# Shaping a minibinder for diadenosine hexaphosphate hydrolase

Our target is a diadenosine hexaphosphate hydrolase from the Terrabacteria group: MGYIADLRKLVGTRPLIVAGAGVVVLDSHDRVLLGHRTDNGFWGLPGGAMEPGESFEEAARREVFEETGLTVGELVLLTLYSGAELFYEYPHGDQIYNVGAIFLTREVSGEPKADADETRELRYFSIPELPMNNGPVEQFVFNLLKEKHAKGEL

We start from this 94-residue minibinder: MSRYDKLLEILGEMYKENPNVGILYNIASYLRKQGIEDPEEIKKYLKKQFLTEKDVEQVLKFIDDYLEKHGDSEDLNKFRDILKEVLEEKREEQ

This is the structural model for those sequences.
């Protein structure tokens, strides 16, 4: 039972601002590490909701480790995300506005191991071939990455 | 009653059978929340949400499978028709 789930018991379906952090992990060929999610079948960035008391960096490192088994080195802030386009409504009625930080890193250690409960597979994707995603955060970040890649700014 | 209320009801039922349609539910919910009803604005938003023609083809397959199993739906067909326009435009951009 997580922090957001506990809040839902108190507030029902009303919009919540949900803070999160995620990481664009790049390999030496500028490919992006994604996880194939068991719950929806799409490929997503390592990341998730912050726990009380965490910094953005702490949440980002924890989520990468939990989902991929990797330890990341230096994290560089790539972007913040917020605003109306980060709205999401679950079919059961819960509403959220996603806010948070996405970091970028090229410094990883360990061997990737998918968390079998949440992730079927981990794979690196070239930026021009980033796959479809059902989350507004990933869609925002994938578009940003394509723009930066096309301009040579990564 | 918003034009999206019926669509979201249908997408919610599709979600029970195929969680991969969550992206469609999210898109429709966003459009309703923002009050976006102009077909050209809807199409522009859909083009932004689907990165490749393969993505659009996959989503159209989800819709087609549902319609084949459960019968016709005018609200879902309207959504599908706009997605077909998105697909054609992405093919022309190649």
């Amino acid at each position: 039972m997580g922090y957001i789930a506990d809040l839902r018991k108190l507030v029902g379906t009303r919009p919540l601002i949900v803070a999160g952090a995620g990481v664009v992990v790049l390999d030496s060929h500028d490919r992006v590490l994604l996880g194939h999610r068991t719950d929806n079948g799409f490929w997503g960035l390592p990341g998730g909701a912050m726990e009380p008391g965490e910094s953005f960096e702490e949440a980002a490192r924890r989520e990468v480790f939990e989902e991929t088994g990797l330890t990341v080195g230096e994290l560089v802030l790539l972007t913040l995300y917020s605003g109306a386009e980060l709205f999401y409504e679950y079919p059961h009625g819960d509403q959220i506005y996603n806010v948070g930080a996405i970091f970028l890193t090229r410094e990883v250690s360990g061997e990737p191991k998918a968390d079998a409960d949440e992730t079927r597979e981990l794979r690196y994707f070239s930026i021009p071939e980033l796959p479809m995603n059902n989350g507004p955060v990933e869609q925002f970040v994938f578009n940003l990455l394509k723009e930066k890649h096309a301009k040579g700014e990564l | 009653m918003s034009r999206y209320d019926k669509l979201l009801e249908i997408l919610g039922e599709m979600y029970k059978e195929n969680p991969n349609v969550g992206i469609l539910y999210n898109i429709a919910s966003y459009l309703r929340k923002q009050g976006i009803e102009d077909p050209e604005e809807i199409k522009k938003y859909l083009k932004k949400q689907f990165l490749t023609e393969k993505d659009v083809e996959q989503v159209l397959k989800f819709i087609d499978d549902y319609l084949e199993k459960h019968g016709d739906s005018e609200d879902l067909n309207k959504f599908r028709d706009i997605l077909k326009e998105v697909l054609e435009e992405k093919r022309e951009e190649q």

Every structure and every change in binding here comes from computation, with nothing measured.

The target offers a strand surface around Phe87, Tyr88 and Glu89, with Phe42 nearby and Glu85 and Pro91 in the flanking loops. The binder lays its second helix here. The site continues over the target's Met132, Asn133 and Asn134 loop to a helix bearing Gln139, Asn143 and Lys146, a region met by the binder's third and fourth helices. Each mutant is built on the best design so far, the incumbent.

## The strand surface and the Gln139 helix

Our first mutant combines Tyr15Trp, Asn26Gln, Lys48Arg and Gln49Arg. Set against the starting design, it is predicted to be a far stronger binder, and it becomes the incumbent.

In the first helix, Tyr15 rests only on target Pro91, whereas the larger Trp15 also reaches Phe42 and Asn40, hydrogen bonding to the latter's backbone. In the second, Asn26 lies against target Tyr88, and the longer Gln26 adds Phe42 and a hydrogen bond to the Glu89 backbone. In the third, Arg48 preserves the salt bridge to target Glu85 but loses a backbone hydrogen bond to Asn143. Arg49 still leans on target Gln139 and now hydrogen bonds to it and to the Asn134 backbone. Extra reach plausibly helps, though we cannot divide the credit from this mutant.

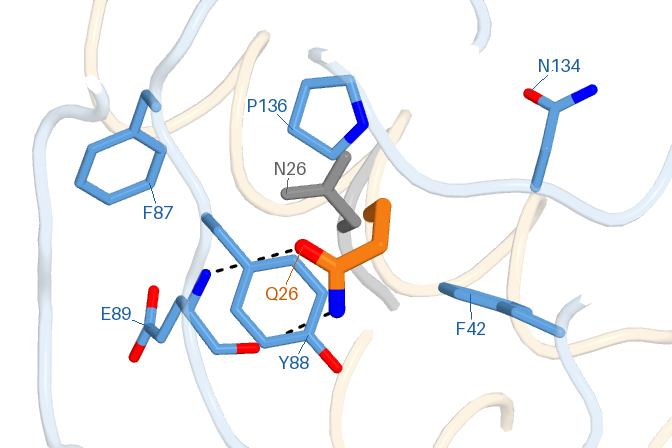
Asn26Gln near target Phe42, Tyr88 and Glu89, with the old side chain gray, the new one orange and target residues blue. Each close-up shows one of several predicted models, with close polar atoms joined by dashes; the text counts only contacts that most of the models share.

Once Ile23Val, Arg32Ala, Arg48Met and Arg49Glu are introduced together, the design is expected to bind far more weakly, so we discard it. No reliable bound arrangement emerges. Ile23, which meets target Met132 and Asn133, is shortened, and the arginines serving target Glu89, Glu85 and Gln139 all disappear. Losing that positive charge beside acidic residues is a likely cause, but no single swap can be blamed.

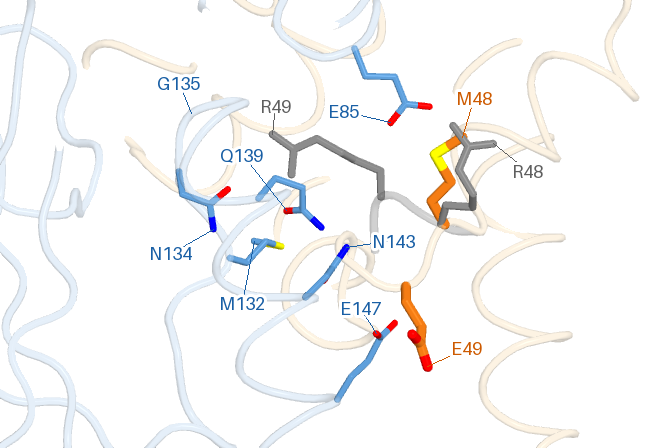
Arg49Glu and Arg48Met, laid onto the earlier design's pose, near target Glu85, Asn134 and Gln139.

Arg48Leu alone appears to impair predicted binding, and Arg48 stays. Leucine cannot replace the salt bridge to target Glu85 and only grazes Gln139, which suggests that the charge pair matters.

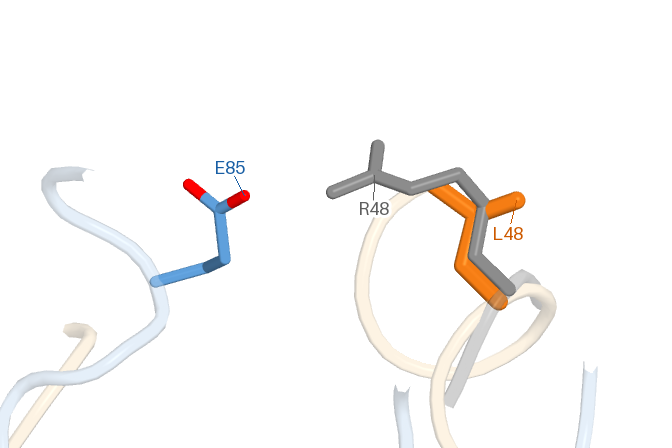
Arg48Leu with target Glu85.

## Around the Met132 loop

Grafting Phe50Asn onto the incumbent loosens its modelled grip, so we keep phenylalanine. From the loop after the binder's third helix, that ring lies against target Met132. Asparagine merely brushes target Gln139 and Asn143, and the binder's Leu51 loses its contact with target Lys146. A small polar group is probably a poor partner for the greasy methionine.

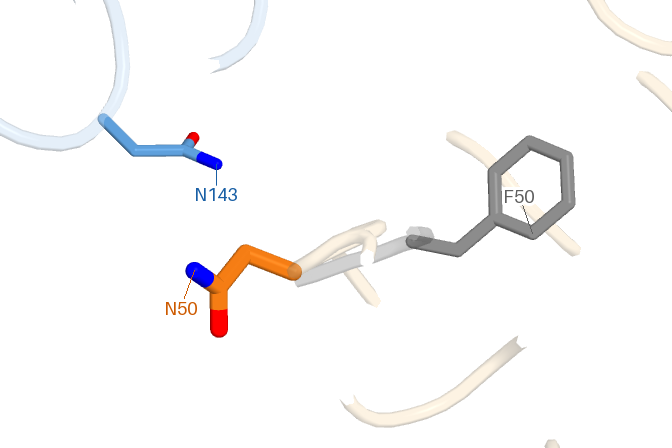
Phe50Asn near target Asn143, with the old binder laid onto the new pose.

The Ile23Val mutant, set against the incumbent, is a stronger binder in the prediction, and it takes over. This second-helix residue gives up contact with target Met132 and settles against Asn133, keeping its backbone hydrogen bond there. The binder's Gly22 gains a backbone hydrogen bond to the same asparagine, and its Lys54 forms a salt bridge with target Glu129. Trimming one carbon may let the helix sit closer. So this swap was probably not what spoiled the earlier combination.

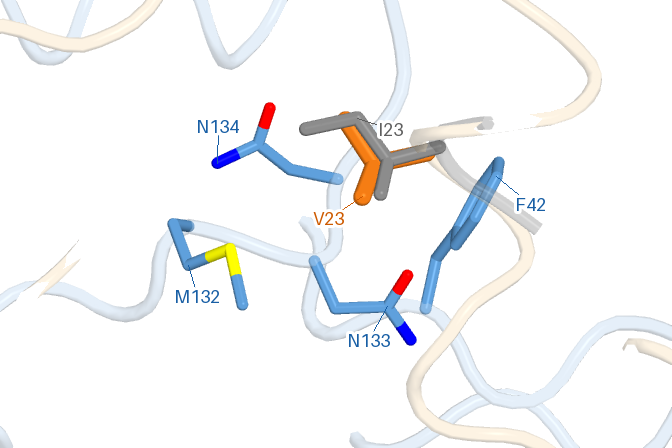
Ile23Val among target Phe42, Met132, Asn133 and Asn134.

Once Asn20Glu is introduced, in the loop before the second helix, computed binding weakens, and we set it aside. Either side chain hardly reaches target Asn133, but the binder's Val23 no longer nestles against that residue. The longer side chain may be disturbing its neighbors' fit.

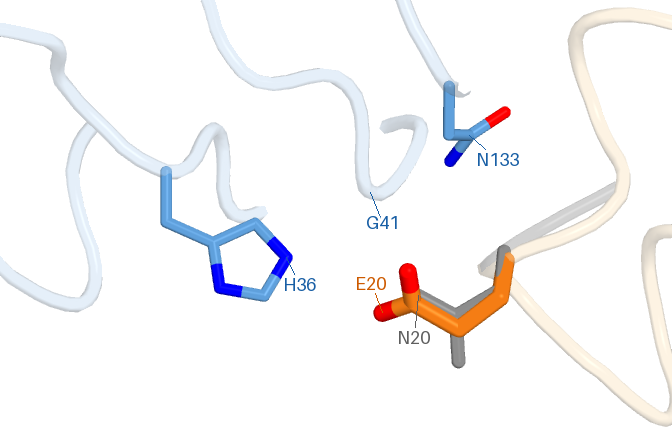
Asn20Glu near target His36, Gly41 and Asn133.

Leu51Asn appears to improve predicted binding, giving us a new incumbent. In this binder loop, leucine lies against target Asn143 and Lys146, while asparagine hydrogen bonds to Asn143. The gain comes even though the binder's Lys54 loses its salt bridge to target Glu129. A polar side chain presumably suits these polar neighbors better.

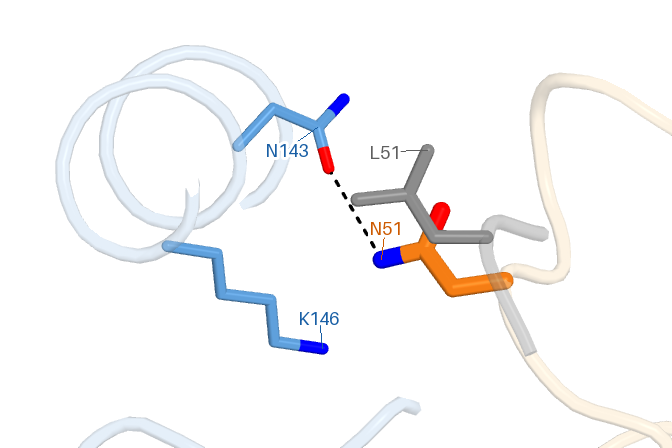
Leu51Asn beside target Asn143 and Lys146.

Grafting Gly22Ser, Val23Thr, Ser29Ala and Phe62Tyr onto the incumbent is predicted to loosen its grip, and none is retained. Ser22 and Thr23 hydrogen bond to target Asn133, where their predecessors used the backbone, and also bond to the backbones of Asn40 and Asn134, respectively. But the binder's Trp15 loses its hydrogen bond to target Asn40 and its contact with Phe42, and Pro19 loses a backbone bond to Asn133. Ala29 touches target Glu89 without serine's hydrogen bond, while position 62 remains at the fringe of Met132. The swaps are not separable, but the new hydrogen bonds may simply be displacing useful contacts.

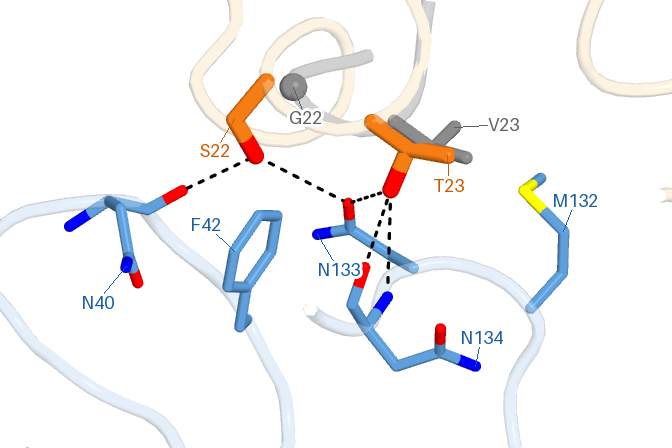
Val23Thr and Gly22Ser near target Asn40, Phe42, Asn133 and Asn134.

The Val59Ala mutant is a weaker predicted binder than the incumbent, so valine stays. From the fourth helix, valine presses on target Met132, which alanine scarcely reaches, and the binder's Tyr25 also slips off target Pro91. Some hydrophobic bulk seems necessary beside the methionine.

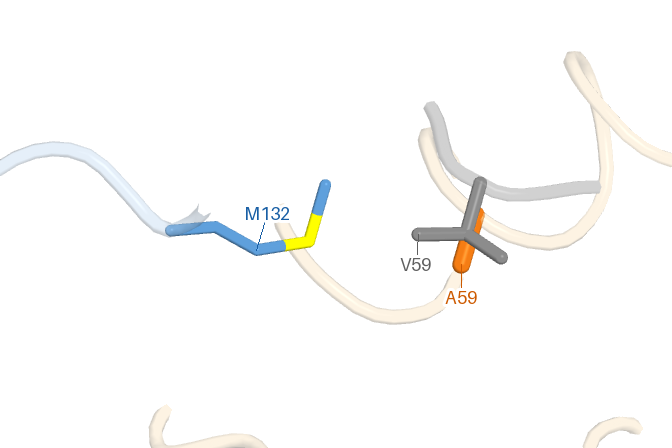
Val59Ala with target Met132.

## Glu89 and the polar contacts

Once Arg32Tyr is introduced in the second helix, the design is expected to bind more weakly, and it is dropped. The salt bridge to target Glu89 goes, and tyrosine finds no lasting partner. Farther away, the binder's Asn51 loses its bond to target Asn143, and Arg49 trades a backbone bond with Gln139 for a bond to the Met132 backbone. The missing charge pair is the simplest explanation.

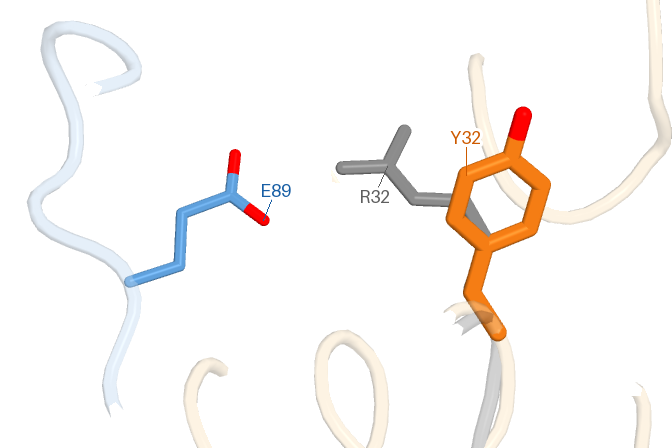
Arg32Tyr with target Glu89.

Together, Asn20Gln, Val21Ile, Ser29Lys and Arg49Leu appear to impair predicted binding severely, and the incumbent stands. We get no trustworthy complex to inspect. Positions 20 and 21 start with only glancing contact with target Asn133, but Ser29 hydrogen bonds to target Glu89, and Arg49 to Asn134 and Gln139. Leucine's side chain cannot make such bonds, so it is a suspect, though the other swaps may contribute.

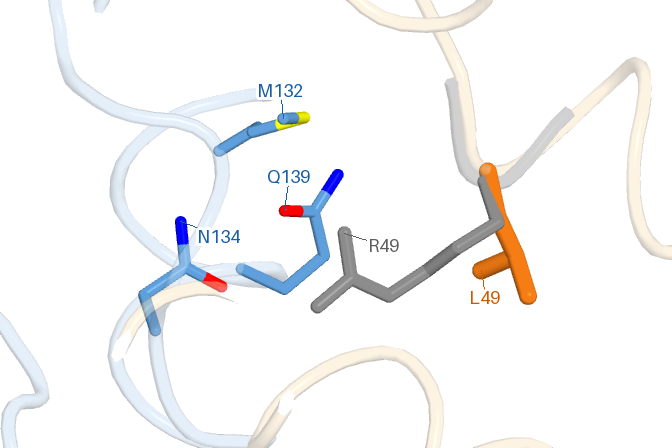
Arg49Leu, laid onto the earlier design's pose, near target Met132, Asn134 and Gln139.

Grafting Asn51Ser onto the incumbent leaves its computed grip about the same, and we keep asparagine. Serine hydrogen bonds to target Lys146 in place of Asn143, while the binder's Arg49 again shifts a bond from target Gln139 to the Met132 backbone. Either small polar residue seems able to find a partner here.

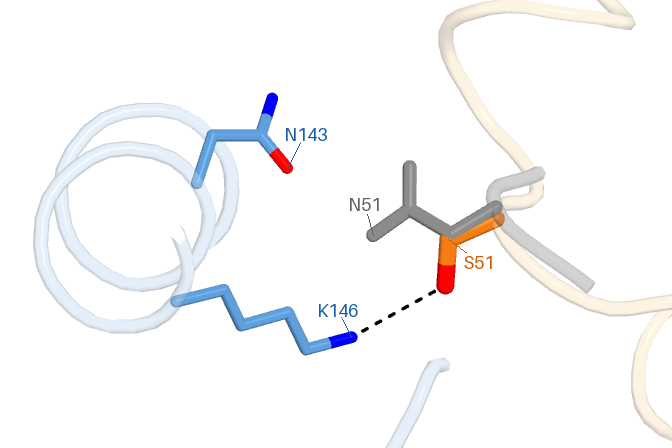
Asn51Ser beside target Asn143 and Lys146.

## The second and fourth helices

The Gln26Asn mutant, which restores the starting residue, is modelled as a far weaker binder than the incumbent and is rejected. Asparagine still touches target Tyr88 but loses Phe42 and the hydrogen bond to the Glu89 backbone. This isolates one of our first swaps: with the same amide on both side chains, glutamine's extra methylene seems to supply essential reach.

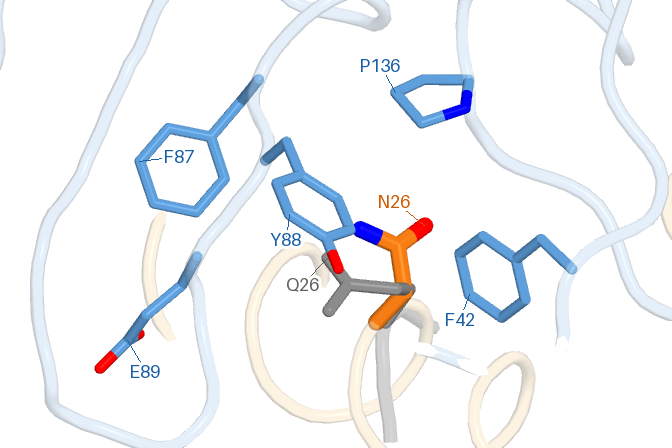
Gln26Asn among target Phe42, Phe87, Tyr88 and Glu89.

Once Gln58Asn is introduced, predicted binding is neither appreciably tighter nor weaker, and glutamine remains. This fourth-helix residue loses its contact with target Met132 and gains no steady replacement. The same shortening that costs so much at position 26 is tolerated here, so this contact probably contributes little.

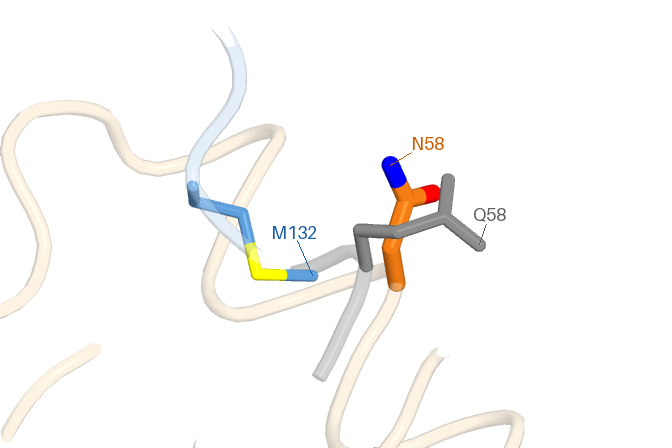
Gln58Asn with target Met132.

Gln26Asp appears to impair binding heavily in the prediction, and it is not kept. No credible docked arrangement is found. Aspartate is as short as asparagine, lacks the amide hydrogen-bond donor, and would put negative charge near target Glu89 and the rings of Phe42 and Tyr88. All of these could count against it.

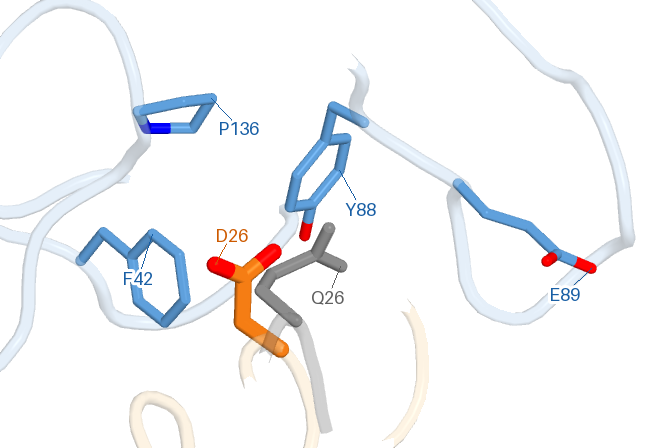
Gln26Asp near target Phe42, Tyr88, Glu89 and Pro136.

Grafting Asp55Thr onto the incumbent greatly loosens its predicted grip, so aspartate stays. Both residues lie against target Met132 from the fourth helix, and the binder's Tyr30 even gains contact with target Ala84. The contacts do not explain this loss.

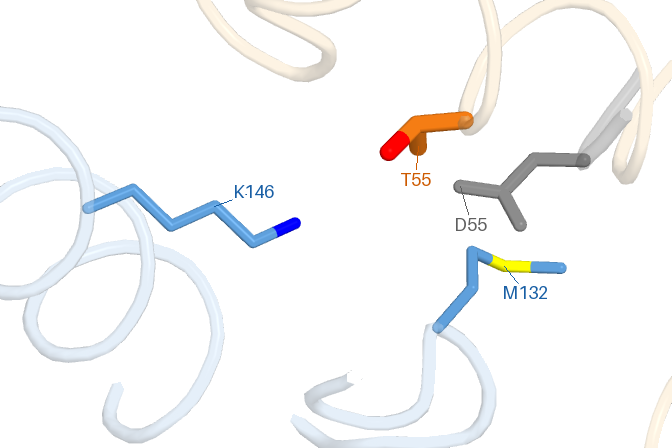
Asp55Thr near target Met132 and Lys146.

## The first helix and its loop

The Asn20Gln mutant is expected to be a weaker binder than the incumbent, and we pass over it. Asparagine's faint contact with target Asn133 disappears, which hardly accounts for the result. Since glutamate and glutamine both do worse, length or loop geometry may matter more than charge.

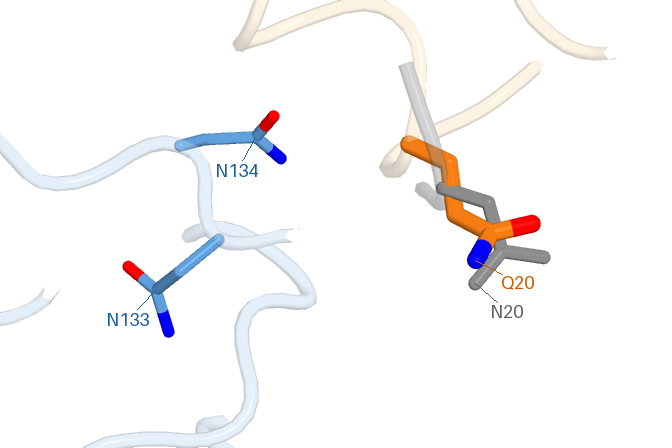
Asn20Gln near target Asn133 and Asn134.

Once Gly12Lys is introduced, modelled binding is about as tight as before, and the incumbent stays. Glycine has no steady partner, whereas lysine reaches from the first helix to lie on target Pro91 and hydrogen bond to its backbone. Meanwhile, the binder's Gln26 exchanges its contacts with target Phe42 and Glu89 for Pro136, and Asn51 loses its bond to target Asn143. The gains and losses may cancel.

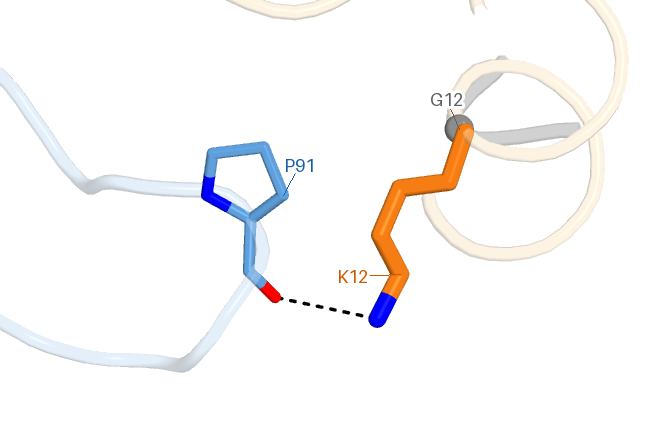
Gly12Lys with target Pro91.

## The interface as a whole

The best design carries Tyr15Trp, Ile23Val, Asn26Gln, Lys48Arg, Gln49Arg and Leu51Asn. It is predicted to bind far better than the start, with a confidently modelled interface.

Its sequence is: MSRYDKLLEILGEMWKENPNVGVLYQIASYLRKQGIEDPEEIKKYLKRRFNTEKDVEQVLKFIDDYLEKHGDSEDLNKFRDILKEVLEEKREEQ

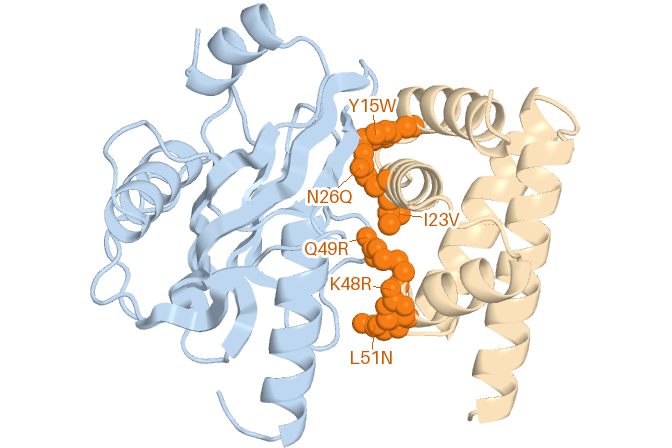
The final complex, with the target pale blue, the binder pale orange and side chains that differ from the start as orange spheres.

So what does this target want? The predictions favor glutamine at binder position 26, long enough to span target Phe42 and Tyr88 and bond to the Glu89 backbone. They favor arginines at 32 and 48, paired with target Glu89 and Glu85. Trp15 over target Phe42 and Pro91, Ser29 at Glu89, and Arg49 bonding to Asn134 and Gln139 also look useful, although none was tested alone.

Around target Met132, the predictions favor hydrophobic Phe50 and Val59, with Asp55 preferred to threonine for unclear reasons. They favor a compact Val23 against target Asn133, and a small polar residue at 51 facing Asn143 or Lys146. Binder positions 12 and 58 show some latitude. What they advise against is shortening residue 26, lengthening residue 20, removing the charges opposite the target's glutamates, or stripping hydrophobic cover from its methionine.